# Mutational analysis of a nanobody designed against a bacterial DUF2442 domain-containing protein

Target sequence: MSMLKIVDVKHLENYELQLVFNDETIVIVDLKNELDGPIFAPLRELNYFQSVSLDADTGTISWSNGADFAPEFLKELGKDSKVYQEAPAL

Starting nanobody sequence: QVQLVESGGGLVQAGGSLKVSCAASGRLFRVMNMAWFRQAPGKEREFVSGISSDGTTIYADSVKGRFTISRDNTKNTVSLQMDSLKPEDTAVYYCAAEKGTLRPDLTPDDFDYWGQGTQVTVSS

In silico complex, binder last:
């Protein structure tokens, strides 16, 4: 695996997403504090936040207004949210 | 939270060189994409160059071949080496960071954190 990609996304509660990466890491991120600025502010509406989709071509999550997050950013952010889980042992 | 501080601006003659630097604070710098924008008087802020967390670079056509962006994740810095400077390069140069993916069509609205800018003046 040469590039980090998100292979699955699931909305949990509020602004929490469960993400599965191509290295088998599972991360639960809380994006509540990341929704500032013009491109992200619309995501504060929970119905819109729930519309997150996985773009298989880019390997990340995105919303219809063009908002996205880099996979590396989301993985690192998940370590801060205290719900981080490491990839399964081999 | 990322705080960005630019430095290294100044006055230089046309054809000269100048290096501007951006010092970043925060643990997430290493995983963020960084960019330089510039704003000339009476103009909109325009994209100059970007560098991804893994070191992939993008340049605006107007600076391609003359400017070189680099980053040092150990020192938390991003630098822009500007060679063959022209009077039309005169602007305030801003360092910016984004949480999203790096693309050639980025606008200022795509970036979440900004420095205060450093003035670059190229005399004819």
């Amino acid at each position: 695996m040469s590039m980090l990609k998100i292979v699955d996304v699931k909305h949990l509660e509020n602004y929490e997403l469960q993400l599965v990466f191509n290295d088998e890491t599972i991360v639960i991120v809380d994006l509540k504090n990341e929704l500032d600025g013009p491109i992200f502010a619309p995501l504060r509406e929970l119905n819109y936040f729930q519309s997150v989709s996985l773009d298989a071509d880019t390997g990340t999550i995105s919303w219809s207004n063009g908002a996205d997050f880099a996979p590396e950013f989301l993985k690192e952010l998940g370590k801060d949210s205290k719900v981080y889980q490491e990839a399964p042992a081999l | 939270q990322v705080q960005l501080v630019e430095s290294g601006g100044g006055l230089v003659q046309a054809g000269g060189s100048l290096k501007v630097s951006c010092a970043a604070s925060g643990r997430l710098f290493r995983v963020m994409n960084m960019a330089w924008f510039r704003q000339a008087p009476g103009k909109e802020r325009e994209f100059v160059s970007g560098i991804s967390s893994d070191g992939t670079t993008i340049y605006a056509d107007s600076v391609k071949g003359r400017f070189t962006i680099s980053r040092d994740n150990t020192k938390n810095t991003v630098s822009l080496q500007m060679d063959s400077l022209k009077p039309e390069d005169t602007a305030v140069y801003y360092c910016a960071a984004e949480k999203g993916t790096l693309r050639p069509d980025l606008t200022p609205d795509d970036f979440d954190y900004w420095g205060q800018g450093t003035q670059v003046t190229v005399s004819s």

The site combines helical target residues (P38, I39, F40, E72, F73, E76, L77 and D80), loop residues (including E34, D68, F69 and A70) and T60 on a strand. It mixes aromatic rings with acidic side chains. In the starting design, CDR1 lies against the target's E72 to D80 stretch, while CDR3 reaches from E34 and F40 across to D68.

All structures and outcomes here come from prediction, and none has been measured. Each step is compared with the parent, meaning the best design up to that point. Both chains are numbered sequentially, without an antibody numbering scheme.

## CDR1 arginines and the acidic helix

Step 1 changes R to S at position 30 of the nanobody, where the arginine forms a salt bridge with target E76. Predicted affinity is essentially unchanged, and the parent is kept. The serine makes no lasting contact, while nanobody R103 gains a salt bridge with target D68. Either the original bridge contributes little or the new one offsets its loss.

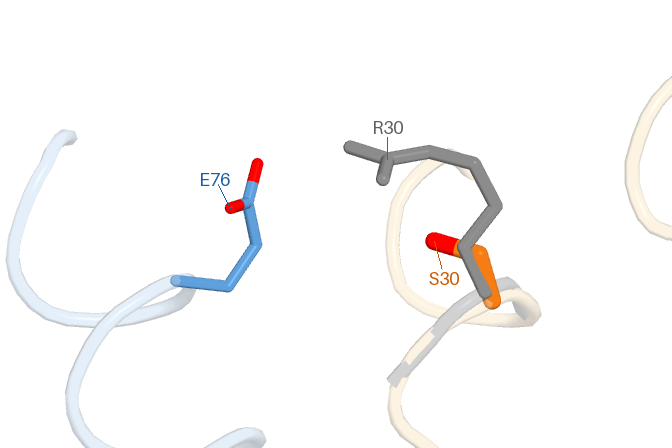
R to S at position 30 near target E76, with the old side chain gray, the new one orange and target residues blue, as in all close-ups. The close-ups each come from a single predicted structure, whose polar contacts are dashed; some don't hold up in repeat predictions, and the text doesn't count them.

Step 2 substitutes R to K at position 27, whose arginine pairs with target E76 and D80. The variant comes out about level in the prediction and is not adopted. Although still positive, the lysine finds no stable partner, and nanobody R30 also loses its bridge to E76. These ion pairs appear dispensable, perhaps because water competes for them.

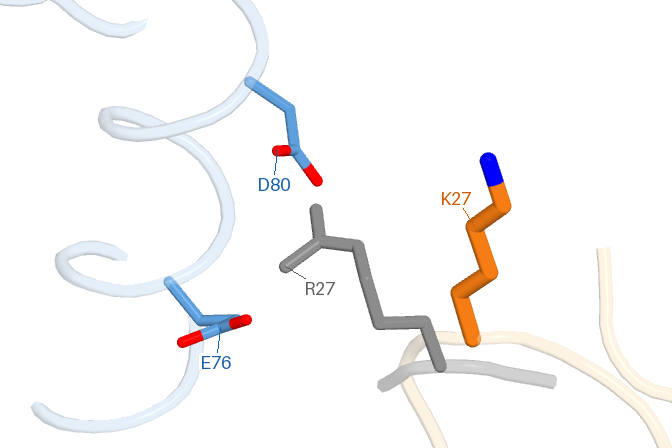
R to K at position 27, with target E76 and D80.

## CDR3 and its flanking contacts

Step 3 changes R to I at position 103, a CDR3 residue with no persistent target contact in the parent. Predicted affinity decreases, so the parent stays. The variant cannot be placed reliably on the target. The parent's contacts do not explain this, though a branched, nonpolar residue might alter the shape of the loop.

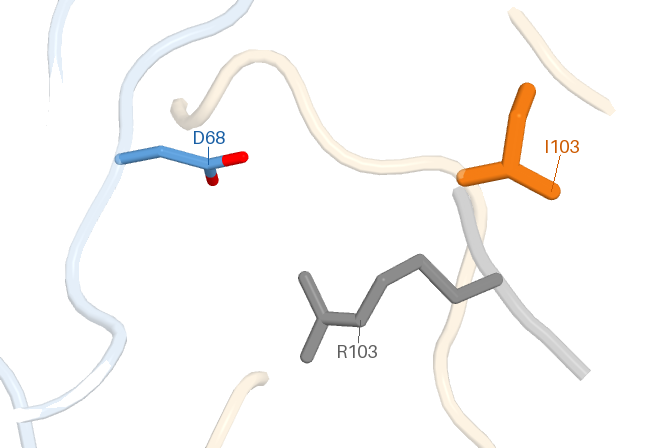
R to I at position 103 near target D68, with the variant laid onto the parent's pose.

Step 4 combines L to F at position 28, D to G at position 54, K to R at position 99 and T to I at position 101. In the parent, L28 rests on target F73 and E76, and D54 in CDR2 has no regular partner. K99 lies against target E34, F40, F69 and F73, forms a salt bridge with E34, and hydrogen bonds to the backbones of E34 and A70. T101 packs against target D68 and hydrogen bonds to it through both side chain and backbone.

The combination ties with the parent by the score and is set aside. F28 extends to target L77, R99 adds a salt bridge with target D36, and G54 stays clear of the target. I101 gains packing with target T58 and A70 but lacks the side-chain hydrogen bond. Nanobody R30 and M32 lose their contacts, so gains and losses may be cancelling.

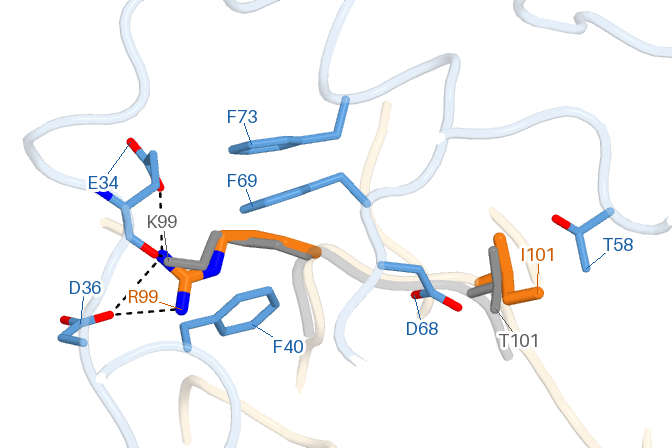
K to R at position 99 and T to I at position 101, with target residues including E34, D36 and D68.

Step 5 makes the mutation F to V at position 111, where the CDR3 phenylalanine has no sustained contact with the target. Predicted affinity increases sharply, and this variant becomes the parent. The valine only grazes target P38, but nanobody D109 now forms a backbone-to-backbone hydrogen bond with target I39. The benefit is probably indirect, with the smaller side chain letting this stretch of CDR3 settle against the target.

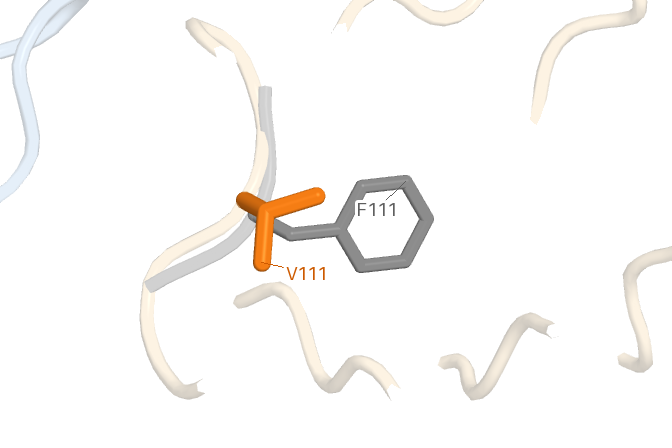
F to V at position 111, with no target residue close enough to be drawn.

Step 6 introduces V to E at position 31, G to V at position 100, D to N at position 109 and D to P at position 110. V31 packs against target E72, F73 and E76, and G100 lightly contacts target D68, F69 and A70. D109 rests on target P38 and bonds to I39, which D110 just brushes.

The result is a much poorer predicted binder with no dependable pose, and it is dropped. A glutamate between acidic target residues, added bulk at position 100 and a proline constraining the backbone are all plausible causes, but this step cannot separate them.

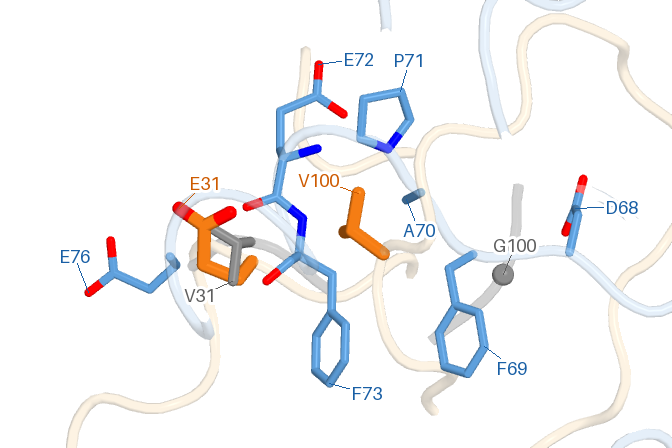
V to E at position 31 and G to V at position 100, laid onto the parent's pose near target D68 to F73 and E76.

## The core of CDR3, from target E34 to D68

Step 7 tests K to R at position 99 alone, replacing the lysine that runs past target F40, F69 and F73 to E34. The variant comes out behind in the prediction, leaving the parent in place. Arginine keeps those contacts and adds a salt bridge and a hydrogen bond with target D36. However, nanobody D109 loses both P38 and I39, and nanobody D54 comes close to the like-charged target E72. The larger head group may shift the nanobody, a cost that would matter more in a parent that has the I39 bond.

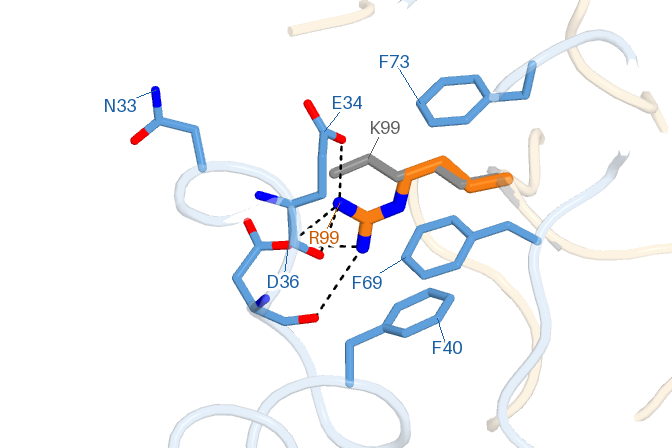
K to R at position 99, with target N33, E34, D36, F40, F69 and F73.

Step 8 isolates T to I at position 101, where threonine packs and hydrogen bonds against target D68. Predicted affinity decreases steeply, and the mutation is discarded. Isoleucine packs against target T58, T60 and D68 and retains the backbone bond to D68, but has no hydroxyl to offer the carboxylate. The bond from nanobody D109 to target I39 also disappears. In this parent, extra nonpolar contact seems a poor exchange for those bonds.

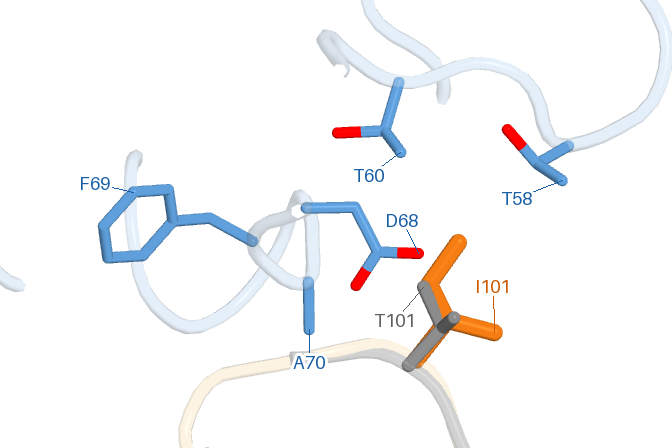
T to I at position 101, with target T58, T60, D68, F69 and A70.

Step 9 changes G to E at position 100, where the glycine skims target D68, F69 and A70. The variant is far inferior by the score and is not kept. No convincing complex is predicted. There is probably little room for a side chain here, and a carboxylate beside target D68 would add repulsion.

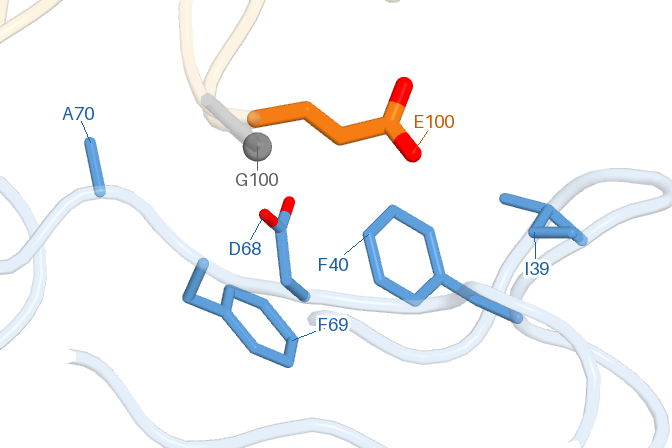
G to E at position 100, with target I39, F40, D68, F69 and A70.

Step 10 substitutes K to S at position 99, the lysine that links target E34 with the aromatic cluster. It comes out far behind in the prediction, and the parent stands. The binding mode becomes uncertain, likely because serine has neither the length to cover the rings nor the charge to pair with E34.

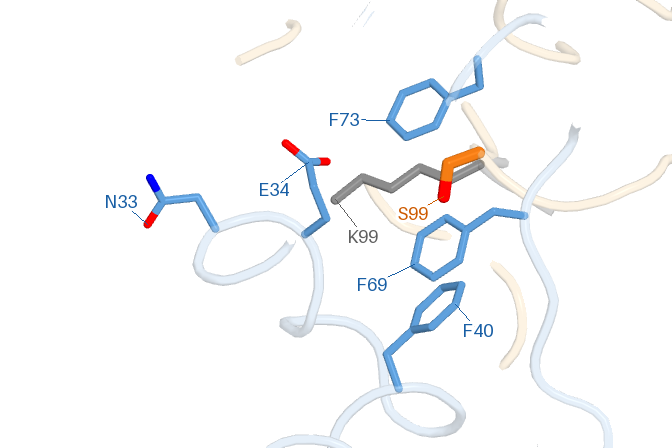
K to S at position 99, with target N33, E34, F40, F69 and F73.

## Around target F73 and the D68 to A70 loop

Step 11 changes L to N at position 28, where leucine contacts target F73 and E76. This variant is a better predicted binder and becomes the parent, carrying V111 with it. Asparagine still touches F73 but no longer packs against E76, and nanobody R27 loses its bridge to E76. The contacts do not account for the gain, although they suggest that this position need not be hydrophobic.

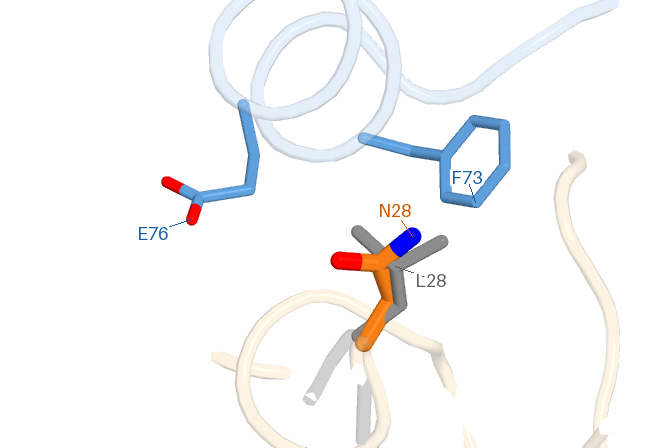
L to N at position 28, with target F73 and E76.

Step 12 makes the mutation G to K at position 100, again at the glycine lying lightly against target D68, F69 and A70. Predicted affinity decreases greatly, so the parent is retained. The lysine packs and forms a salt bridge with D68, and hydrogen bonds to the backbone of target G66. Meanwhile nanobody K99 stops packing against E34, D109 loses its bond to I39, and D112 leaves F40. Since both charges fare badly here, the likelier problem is that a side chain disturbs how CDR3 sits.

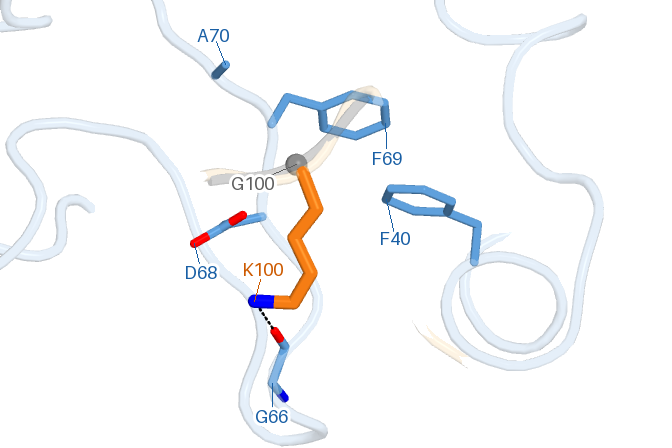
G to K at position 100, with target F40, G66, D68, F69 and A70.

Step 13 combines V to A at position 31, N to S at position 33, S to A at position 53 and T to S at position 101. V31 contacts target E72, F73 and E76, and T101 engages target D68. The nanobody's N33 and S53 make only glancing contact with target A70 and E72, respectively.

The variant is markedly inferior by the score and goes no further. A31 no longer reaches F73, S33 has no stable contact, and A53 packs against E72. S101 keeps its hydrogen bonds to D68 but loses the packing. Nanobody N28 also parts from F73, and D109 from I39. Trimming several side chains probably loosens the fit, though no single mutation can be blamed.

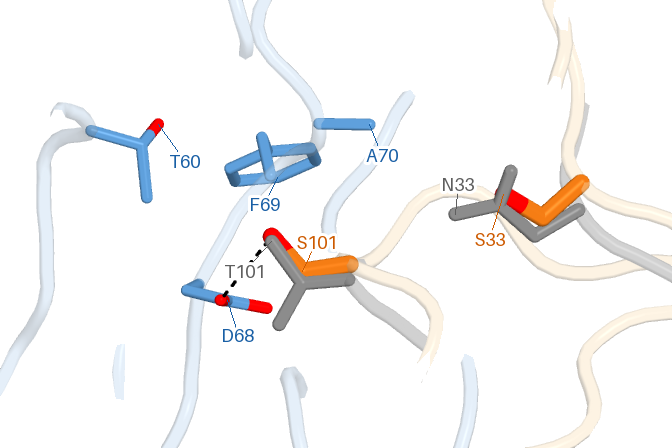
T to S at position 101 and N to S at position 33, with target T60, D68, F69 and A70.

Step 14 introduces N to Y at position 28, G to Y at position 100, T to N at position 101 and D to N at position 109. In the parent these residues meet target F73, the D68 to A70 loop, D68, and P38 and I39, respectively. The combination is a far poorer predicted binder and is rejected. Its placement on the target is unresolved. Tyrosine at position 100 is a reasonable suspect given steps 9 and 12, but the other mutations may contribute.

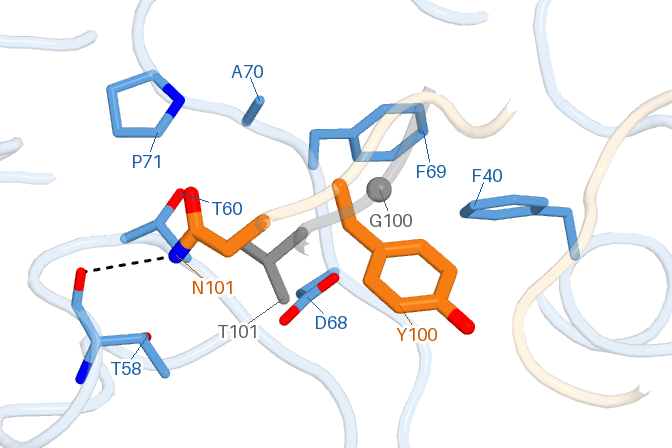
T to N at position 101 and G to Y at position 100, with target residues including F40, D68, F69 and A70.

## Target E34, I39 and the aromatic cluster

Step 15 changes K to A at position 99, where lysine contacts target E34, F40, F69, F73 and A70. Predicted affinity decreases drastically, and the parent is unchanged. As with serine, no credible pose emerges. Alanine could still make the backbone bond to A70, which suggests that the long, charged side chain is what anchors the loop.

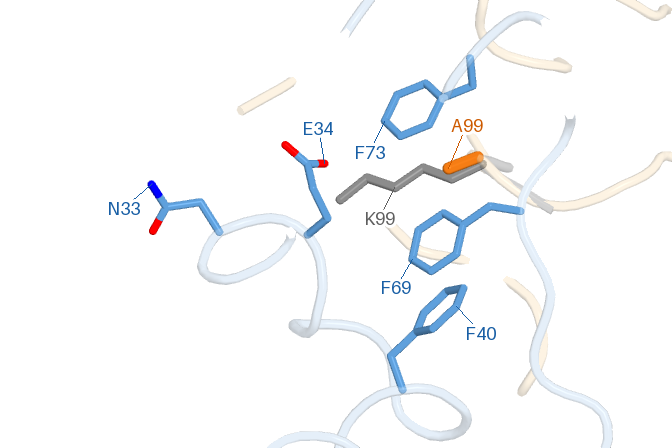
K to A at position 99, with target N33, E34, F40, F69 and F73.

Step 16 brings together N to L at position 28, N to T at position 33, E to H at position 98 and D to V at position 109. Nanobody N28 touches target F73, N33 is at the edge of contact with target A70, and E98 has no consistent partner. D109 packs against target P38 and bonds to I39.

The variant comes out ahead in the prediction and becomes the parent with all four mutations. L28 again contacts F73 and E76, and the salt bridges from nanobody R27 and R30 return. T33 makes no lasting contact, H98 grazes target D68, and K99 loses packing with E34 while keeping its salt bridge. V109 preserves the I39 bond, which needs only backbone atoms. Removing two negative charges may suit this acidic target, but no mutation is isolated, and leucine at position 28 was the less favored residue in step 11.

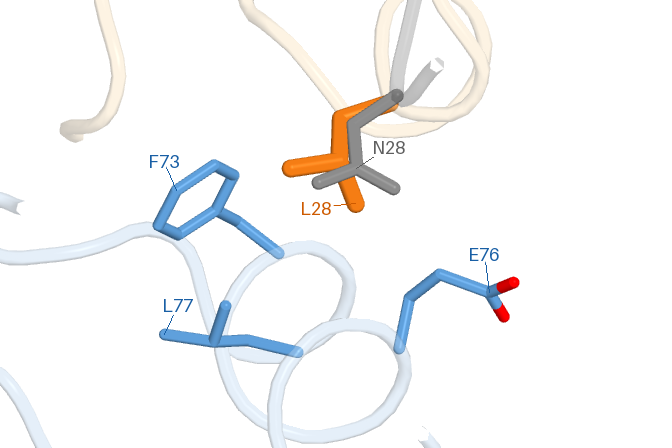
N to L at position 28, with target F73, E76 and L77.

Step 17 applies K to R at position 99 to this parent, whose lysine pairs with target E34 and lies against F40, F69 and F73. The variant is strongly inferior by the score and is not carried forward. Arginine again reaches target D36 and also packs against E34. Nanobody V109 gains contact with P38 but loses its bond to I39, and D112 leaves F40. As in step 7, accommodating arginine appears to cost contacts farther along CDR3.

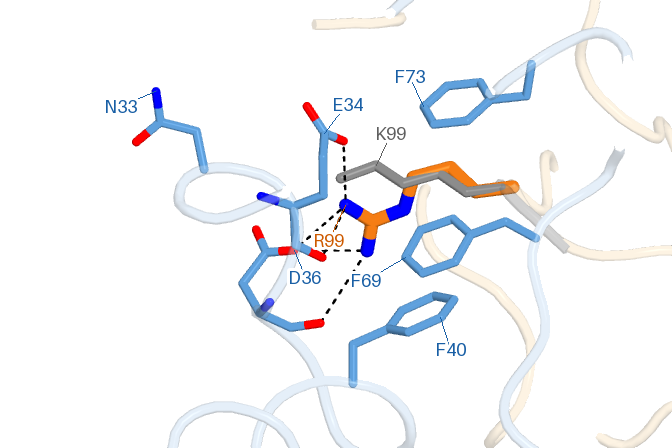
K to R at position 99, with target N33, E34, D36, F40, F69 and F73.

## What the predictions favor at this site

The best design is the one from step 16, a much better predicted binder than the starting nanobody, with a confidently modelled interface. Its net mutations are N to T at position 33, E to H at position 98, D to V at position 109 and F to V at position 111.

Final nanobody sequence: QVQLVESGGGLVQAGGSLKVSCAASGRLFRVMTMAWFRQAPGKEREFVSGISSDGTTIYADSVKGRFTISRDNTKNTVSLQMDSLKPEDTAVYYCAAHKGTLRPDLTPVDVDYWGQGTQVTVSS

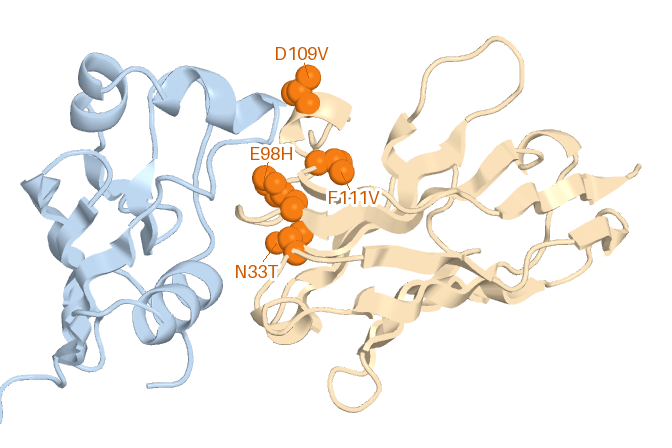
The final complex, with the target pale blue, the nanobody pale orange and side chains that differ from the start as orange spheres.

The predictions favor an interface carried by nanobody positions 99 to 101. Lysine at 99 spans target F40, F69 and F73 and delivers a positive charge to E34. Glycine at 100 lets the loop lie close, and threonine at 101 offers target D68 both a hydroxyl and packing. Farther along CDR3, valine is preferred to phenylalanine at 111, apparently allowing the backbone at 109 to bond with target I39. Every later variant seen to lose that bond comes out behind.

CDR1 covers target F73 through positions 28, 31 and 32. Position 28 accepts leucine or asparagine, valine at 31 is changed only in combinations that fare poorly, and the arginines at 27 and 30 are individually replaceable in the starting design.

The predictions disfavor short side chains at 99, replacement of the glycine at 100 and isoleucine at 103. Once V111 is present, they also disfavor arginine at 99 and isoleucine at 101. An added salt bridge or packing contact does not appear to pay when it unseats the rest of CDR3.